The surface this binder covered was a mix of helices, strands and loops, with a glycine-rich stretch, a cluster of charged side chains and several aromatic rings. It belonged to an aminoglycoside phosphotransferase family protein from Bacteroidota, and the binder was a helical miniprotein of 70 residues. All structures and effects on binding here are a prediction model's presumably reasonable guesses, not measurements.

The target sequence: MGTRKNIYYWKCDRPSAFFAIKEGNEGNAKEVQEELGVLLTNYFGSEHFSLSSAGGQGNHLTFLASRNNESYFVRVENGPEKDDYMEVETTIINRVHDIGIPTPNIYAVDSSRIKYDFAWQIMENVEFSDLNRIYKSHKLQTRTVMRELGTYIARWQSISTDGFGPYNSDILRVDGRLEGLHSTYRDYYMLNIEKHFDFLVQHSFLTKEKADSFLGAVVANLKFLDISRGCLVHKDLALWNVLGTEDCIKAVIDWDDTISGDPTDDISLMACFHSKEEMNALIEGYQEIKPLPENFIPRFWLHLMRNMLFKAVIRVGAGYFKKDSNYFLINSGSEGGLGLHNFTLSRLELAYEGLTELKSMDDL

The starting binder: DFAALYAVLTDDERQSRVAKALDKNGYLTDQQAQALMKKLILEEFGIDLTDDQIAKAYSVYKEADKAGFN

Folding the sequences together gives this model.
């Protein structure tokens, strides 16, 4: 049974991180699709459906099934870690749905691996574009949707959690309680942080001196991580995980990274990608529901540092900064890997300055 | 089979033109965007990829999009 006790962020910290990016998903998809054919025949009670690989991205194999003019999104987790978080994700999706957060309907999930040697989930195929693609087409009413997203972030934080970090799946199954695996938020926040900085130094993204300075700024501000209670945090929030139209949100997706954590975390995560003006709209939406957390400014910079750190690890580990011709469409969004490298570094340096100079968010 | 997909995935100039056209059509659902991608790849490369090959190429586009967002 997989566990996320030593996981700050799944894509960075799973035992097979960066191993089979190229081979694991591709090599298994045909075998999984054949077994899904049998699985879905049993689920539908009929062989009369189509099944094909779905276009998308994430930690899972994805498929599109169609039956009687209805479509279904099917996800499979078949990594060597035998992770069971797909059932945790499903419970969380149902709970946020019940308080009015737009999410896909989940029709079935099984992470037991008793009948099939993989976990699987069948859900609604939400037929809307992701907001990042609308944003890139210059058609997104960005302030409107960021404000709306801010209201949803504040609302899902009303769901009670205990402990910190990734949730204990056994406690959720037995007791129905969302309880994180760590006793303090500081322990979760600091989990693997030195390994993440060391990775960036080993790959020449940061000098040792700069990594030590960034970590030192975090350590100098650790008192702001001593929160008494966590809240539900999506932890993978970005416009590509929000489906909708140019002016409204139709679904928030990809809850596979959810944690019990700091209410500031999801706000700072959006700031990894967005300007001051866009973030002001999100914060306005948030404040329609509840006030910003106590000591918001230092906690914002702490979480911007931590979120940019794990994103830098992913970008280095996947080779995005040094990609040239080997990835289809790599040049479409960022004008190449050098632009992404410079942006990533500048956001880390900005978080460092925010912590050491006590800057307000006006400097984002 | 794999050779056709590999030829598409390693041609930076033509794949960049496909990506830019997809970016201009941000309203499309994933399925509609894949249909457009298939049409554009046929026009640019003369290669009629299968639906499974298009799903793979589109997943690469989405991964790169997440990496290079804005």
């Amino acid at each position: 049974m997989g566990t996320r006790k030593n996981i700050y962020y799944w894509k960075c910290d799973r035992p097979s991180a960066f191993f089979a990016i190229k081979e694991g998903n591709e090599g298994n998809a045909k075998e999984v699709q054949e077994e899904l054919g049998v699985l879905l025949t049993n689920y539908f009670g009929s062989e009369h459906f189509s099944l094909s690989s779905a276009g998308g991205q994430g930690n899972h194999l994805t498929f599109l099934a169609s039956r009687n003019n209805e479509s279904y999104f099917v996800r499979v987790e078949n990594g060597p870690e035998k992770d069971d978080y797909m059932e945790v994700e499903t419970t969380i999706i149902n709970r946020v749905h019940d308080i009015g957060i737009p999410t896909p309907n989940i029709y079935a999930v099984d992470s037991s691996r008793i009948k099939y040697d993989f976990a699987w989930q069948i859900m609604e195929n939400v037929e809307f574009s992701d907001l990042n693609r609308i944003y890139k087409s210059h058609k997104l009413q960005t302030r409107t949707v960021m404000r709306e997203l801010g209201t949803y972030i504040a609302r899902w934080q009303s769901i009670s959690t205990d402990g910190f970090g990734p949730y204990n799946s056994d406690i959720l199954r037995v007791d129905g309680r969302l309880e994180g695996l760590h006793s303090t938020y500081r322990d979760y926040y600091m989990l693997n942080i030195e390994k993440h900085f060391d990775f960036l130094v080993q790959h020449s993204f940061l000098t040792k001196e700069k990594a030590d300075s960034f970590l030192g700024a975090v350590v100098a501000n650790l008192k702001f991580l001593d929160i008494s209670r966590g809240c539900l945090v999506h932890k993978d929030l970005a416009l590509w995980n929000v489906l909708g139209t140019e002016d409204c949100i139709k679904a928030v997706i990809d809850w596979d990274d959810t944690i019990s954590g700091d209410p500031t975390d999801d706000i700072s995560l959006m700031a990894c990608f967005h300007s001051k003006e866009e973030m002001n709209a999100l914060i306005e939406g948030y404040q329609e529901i509840k006030p910003l957390p106590e000591n918001f400014i230092p906690r914002f910079w702490l979480h911007l540092m931590r979120n940019m750190l794990f994103k830098a690890v992913i970008r280095v580990g996947a080779g995005y900064f040094k990609k040239d011709s080997n990835y289809f469409l790599i040049n479409s969004g960022s004008e190449g890997g050098l632009g992404l490298h410079n942006f990533t570094l500048s956001r880390l340096e900005l978080a460092y300055e925010g912590l050491t100079e006590l800057k307000s968010m006006d400097d984002l | 089979d794999f050779a056709a997909l590999y030829a598409v995935l390693t041609d930076d100039e033509r794949q960049s033109r496909v990506a830019k056209a997809l970016d201009k059509n941000g309203y499309l659902t994933d399925q509609q965007a894949q249909a457009l991608m298939k049409k554009l790849i046929l026009e640019e490369f003369g290669i009629d990829l299968t639906d499974d090959q298009i799903a793979k190429a589109y997943s690469v586009y989405k991964e790169a999009d997440k990496a290079g967002f804005n």

A script chose the edits and applied them to the best design so far, initially the starting binder.

The first design was V8L+Y27K. Binder V8, in helix 1, had no steady contact with the target, while Y27, in a loop, lay against target I134, K139 and E246. The variant was predicted to bind worse. It could not be placed with confidence, so there were no new contacts to explain the result, and both edits were dropped.

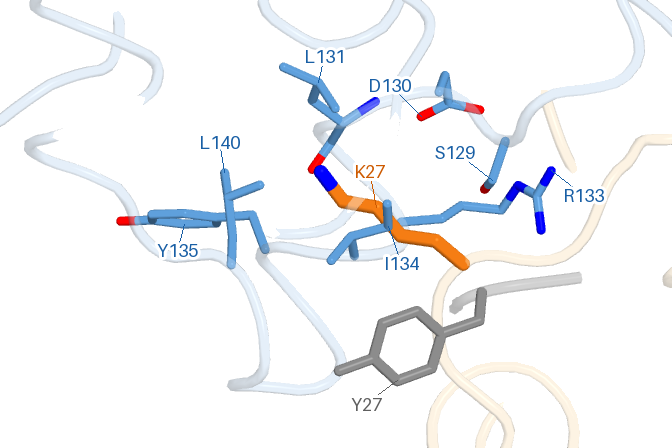
Y27K laid onto the earlier pose near target R133 and I134, with the old side chain gray, the new one orange and target residues blue. The close-ups each come from a single predicted structure, whose polar contacts are dashed; only those that persist from model to model count as bonds in the text.

Next came D65P+G68N. Binder D65, in helix 4, sat near target D130, hydrogen-bonded to N132 and formed a salt bridge with K136; binder G68 grazed target L340. The pair was predicted to be deleterious, and no reliable pose emerged. Proline would remove those polar bonds and might distort the helix, though its effect was not isolated.

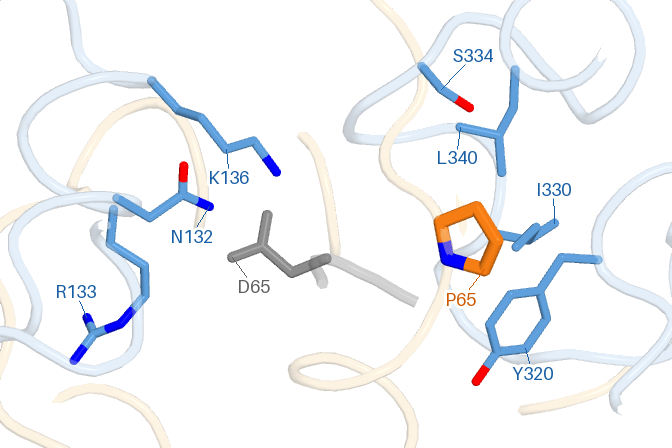
D65P overlaid on the earlier pose, near target N132 and K136.

Y27A removed the binder ring that rested on target I134, K139 and E246. The modelled interface improved, making this the best design so far. Alanine kept the I134 contact. Binder A19 and Y61 now packed against target F328, and binder L28 against target R133, although binder G26 and S59 lost backbone hydrogen bonds and V60 left target Y327. A smaller side chain may have let the binder settle differently.

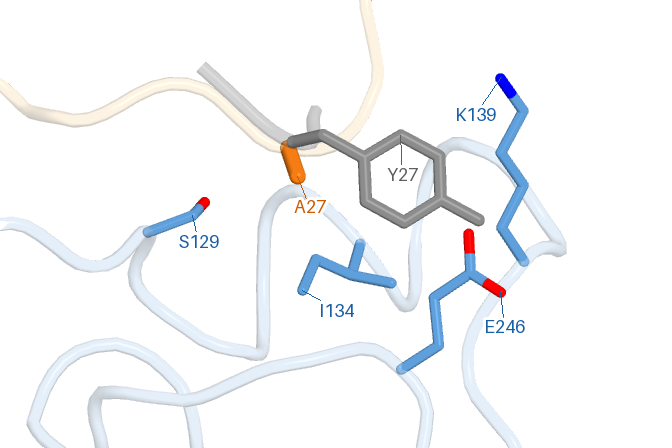
Y27A with target I134, K139 and E246.

On that background came S59N+N70G. Binder S59, in helix 4, hydrogen-bonded to the backbone of target G56, and the terminal N70 leaned on target Y135. This design was predicted to bind better, and both edits were carried forward. N59 preserved the hydrogen bond, G70 only brushed target N132, Y135 and N331, and binder A64 gained contact with target Y327. Either asparagine's longer reach or a less crowded chain end could have helped.

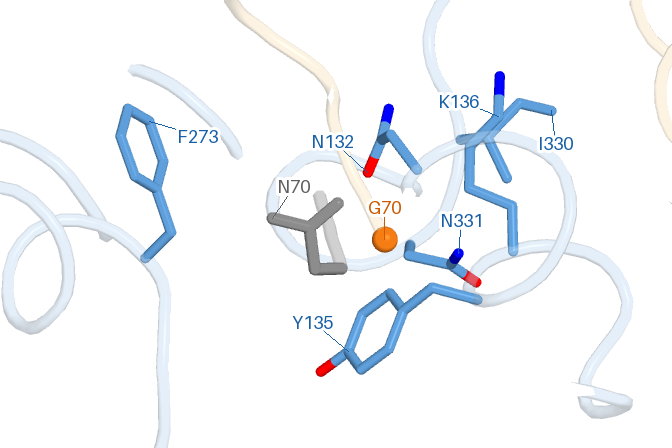
N70G with target N132, Y135 and N331.

N59G+G70Q revisited those positions, replacing the asparagine bonded to target G56 and the glycine near target Y135. The modelled interface deteriorated sharply. G59 hardly reached target G55 and G56, while Q70 packed against target Y135 and K136. Binder A67 gained a backbone bond to target R315, but binder Q34 and D52 lost their hydrogen bonds to target G55 and S53. A looser hold on the glycine-rich stretch was a plausible cause.

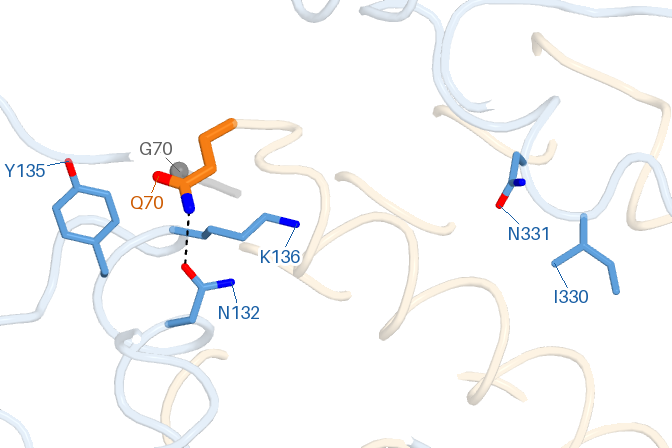
G70Q with target Y135 and K136.

In helix 3, D30S+A33W changed an aspartate close to the like-charged target D130 and an alanine in slight contact with target R133. It was predicted to bind far worse, and its placement was uncertain. Any relief of charge repulsion may have been outweighed by the bulk of tryptophan.

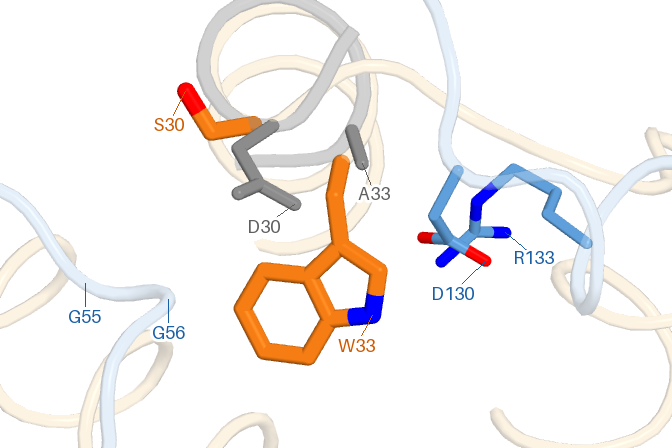
D30S+A33W laid onto the earlier pose, near target D130 and R133.

K56G removed a helix 4 lysine that by then had no steady partner on the target. The design was inferior by the score. Glycine found no partner either, and binder A64 lost its contact with target Y327. Local contacts explained little, but glycine's flexibility may have weakened the helix.

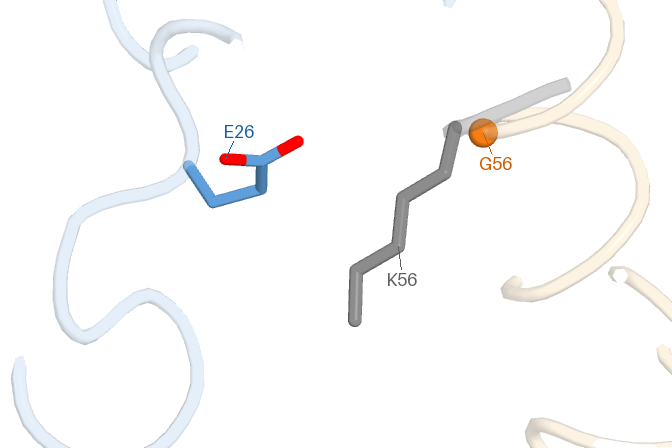
K56G with target E26.

Further along helix 4, E63I replaced a glutamate that formed a salt bridge with target K11 and, through its backbone, a hydrogen bond with target Y320. This single edit was predicted to destabilize the complex greatly. No dependable pose remained. Isoleucine cannot pair with a positive charge, so losing the salt bridge was the likely reason.

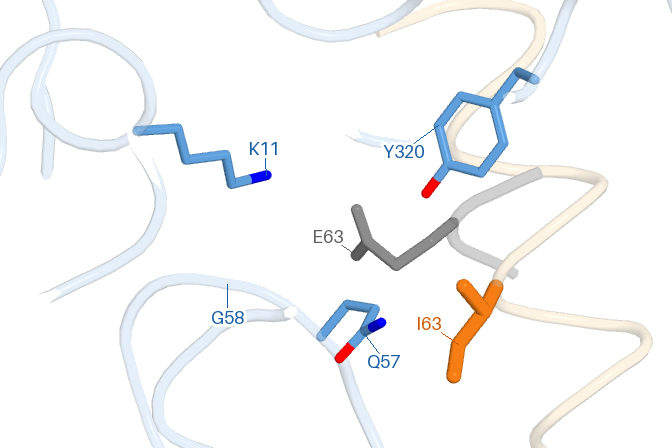
E63I with target K11, Q57 and Y320.

D30E+K66W changed two binder residues that sat near like charges: D30 beside target D130, and K66, in helix 4, beside target K11. K66 also rested on target W240. The combination was predicted to be strongly deleterious and gave no trustworthy pose. Glutamate retained the negative charge and tryptophan may have been too large, but their effects could not be separated.

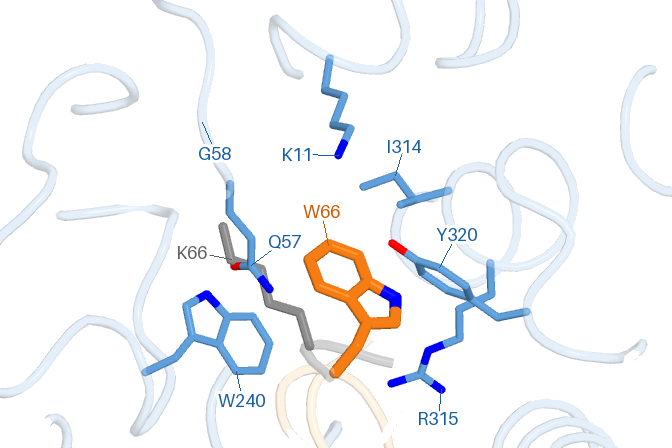
K66W with target K11, W240 and Y320.

Q34H+Y58V altered two residues facing the target's glycine-rich loop. Binder Q34, in helix 3, touched target G55 and hydrogen-bonded to its backbone, while binder Y58, in helix 4, covered target G55 and G56. The result was far inferior by the score, with no clear placement. Glycines leave backbone exposed for a flat ring to lie on, and a short, branched valine probably could not do the same job; histidine may also have missed the hydrogen bond.

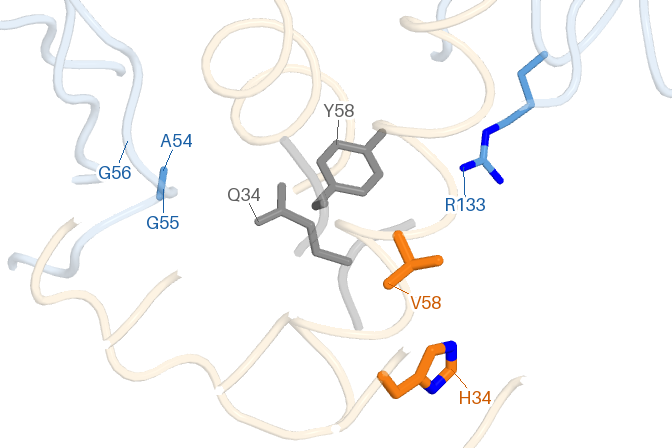
Q34H+Y58V with target A54, G55 and G56.

D30Q+K66F put neutral side chains in place of the aspartate near target D130 and the lysine near target K11 and W240. The design was predicted to bind much worse. Q30 skimmed target A54, and F66 nestled among target W240, F273, L340 and F343. However, the binder shifted: despite some gains along helix 4, its Q34 lost target G55 and its S16 lost target N326. An attractive hydrophobic cluster apparently did not make up for the changes elsewhere.

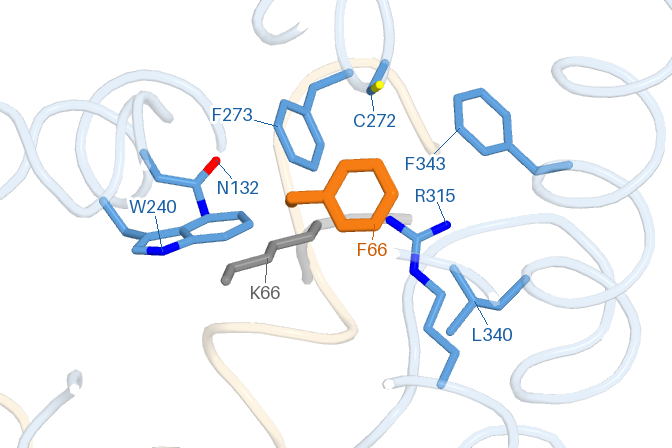
K66F near target W240, F273 and F343, with the old binder laid onto the new pose.

V60W enlarged a helix 4 valine that lightly touched target Y327 and F328. The modelled interface deteriorated. Tryptophan did pack against target K22 and F328, so the contacts offered no clear explanation.

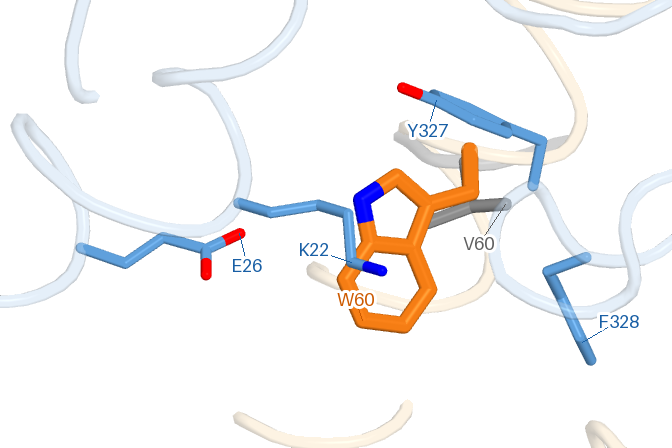
V60W with target K22, Y327 and F328.

In L22K+K66R, the helix 2 leucine had only glancing contact with target R133, while the lysine lay on target W240 near K11. These edits were predicted to destabilize the complex severely, and no convincing pose was found. Both placed positive side chains near positive target residues, so repulsion may have contributed.

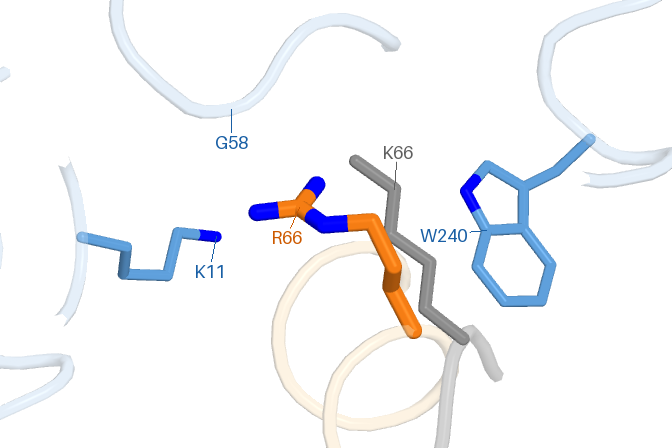
K66R overlaid on the earlier pose, near target K11 and W240.

L28Q changed a loop leucine whose backbone bonded to target S129 and whose side chain lay against target R133. It was far inferior by the score. The backbone bond survived, but the packing disappeared. Arginine has a nonpolar stem beneath its charged tip, and leucine probably suited that surface better than polar glutamine did.

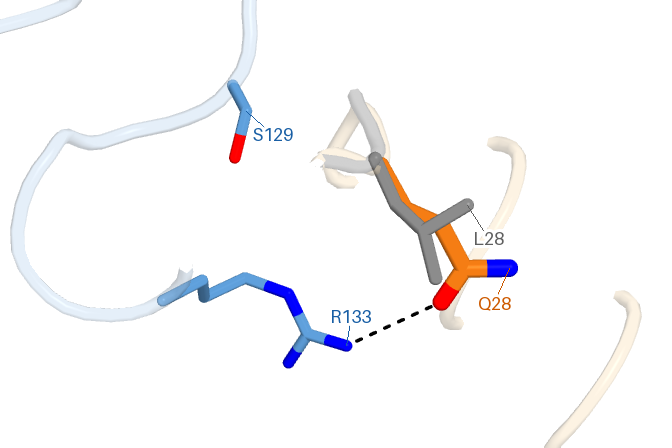
L28Q with target S129 and R133.

Y6K+Q15F replaced a helix 1 tyrosine with no steady target contact and a helix 2 glutamine that touched target F328. The pair was predicted to stabilize the complex and joined Y27A+S59N+N70G in the best design so far. K6 made no steady contact, and F15 packed against target F328. Binder S16 and K20 gained hydrogen bonds to the backbones of target F328 and N326, respectively, while some packing by binder S16 and A64 was lost. Pairing two aromatic rings may have seated helix 2 better, although K6 could also have contributed.

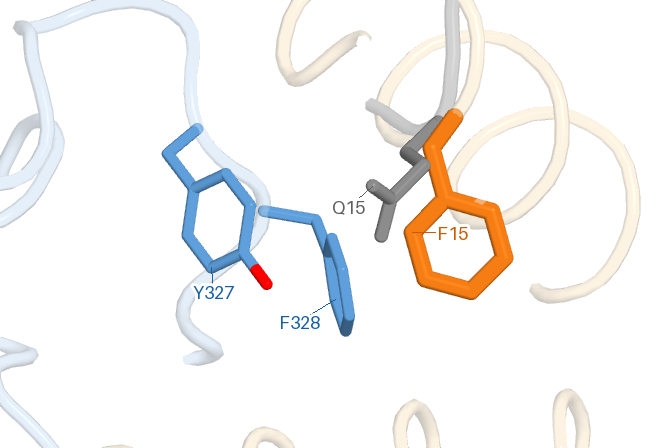
Q15F with target Y327 and F328.

Y58L+K66F exchanged the binder ring over target G55 and G56 along with the lysine on target W240. The modelled interface deteriorated greatly, leaving no reliable pose. Each position had already featured in an unfavorable pair, and either change could have been responsible here.

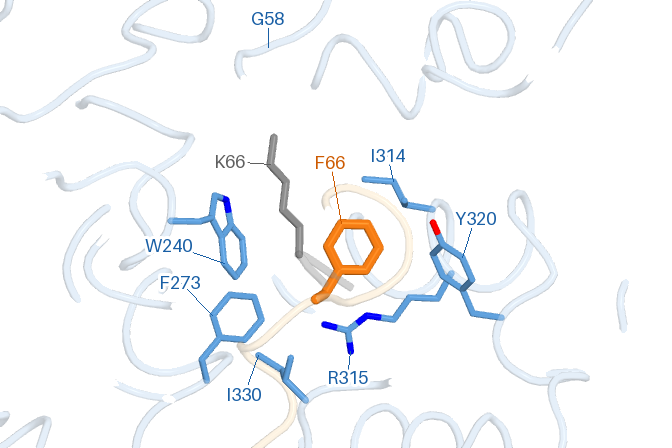
K66F laid onto the earlier pose, near target W240, F273 and Y320.

L5E+A19R introduced charges at binder L5, which had no steady target contact from helix 1, and A19, which sat against target F328 from helix 2. The variant was predicted to bind far worse. R19 only grazed target N331, and the pose moved, costing binder D12 its salt bridge with target K323 and binder S16 its packing with target Y327. Arginine was perhaps too long for the space alanine had occupied, though it was not tested alone.

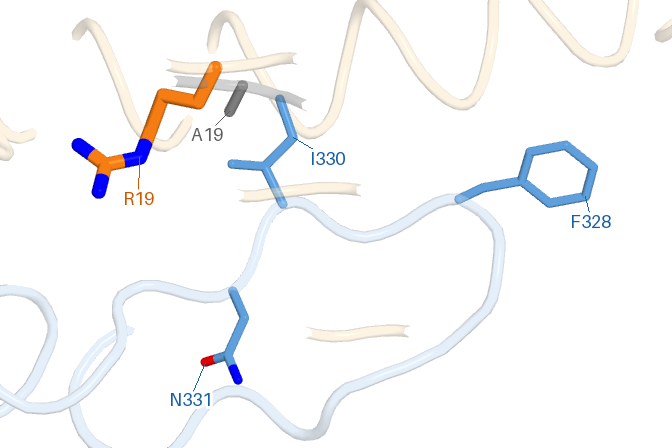
A19R with target F328, I330 and N331.

The best design overall carried Y6K+Q15F+Y27A+S59N+N70G. It was predicted to bind far better than the starting binder, and its interface was modelled with confidence.

Its sequence: DFAALKAVLTDDERFSRVAKALDKNGALTDQQAQALMKKLILEEFGIDLTDDQIAKAYNVYKEADKAGFG

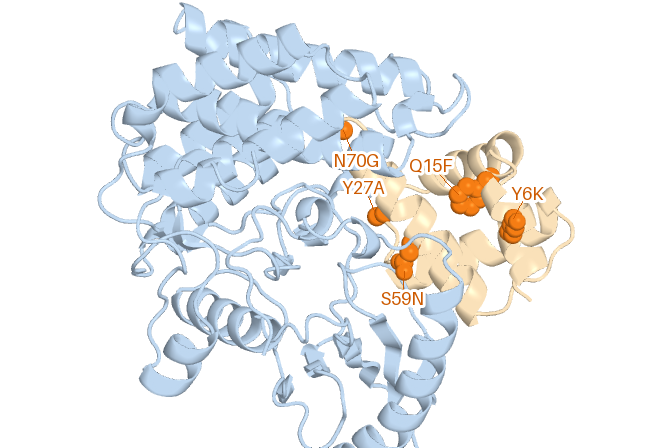
The whole final complex, with the target pale blue, the binder pale orange and the side chains that differ from the start as orange spheres.

Against this target, the predictions favored a binder that surrounded target F328 with aromatic rings at positions 15 and 61 and small alanines at 19 and 64, supported by hydrogen bonds from binder S16 and K20. Over target S53 to G56, they favored a flat ring at binder position 58 and hydrogen-bonding side chains at 34, 52 and 59. The binder loop beside target R133 and I134 did best with a small residue at 27 and a hydrophobic leucine at 28. Complementary charges completed the interface: binder D12 with target K323, binder D23 with target R133 and K136, binder K62 with target D130, binder E63 with target K11, and binder D65 with target K136.

The clearest things to avoid came from single edits: isoleucine in place of the acid at binder position 63, glutamine at 28 and, less severely, glycine at 56 or tryptophan at 60. Paired edits also cautioned against proline at 65, glycine at 59 and bulky residues at 19 or 33. Binder D30 and K66 both sat near like charges, yet every design that changed either was predicted to bind far worse. Neither was edited alone, but on the available evidence the predictions favored keeping both.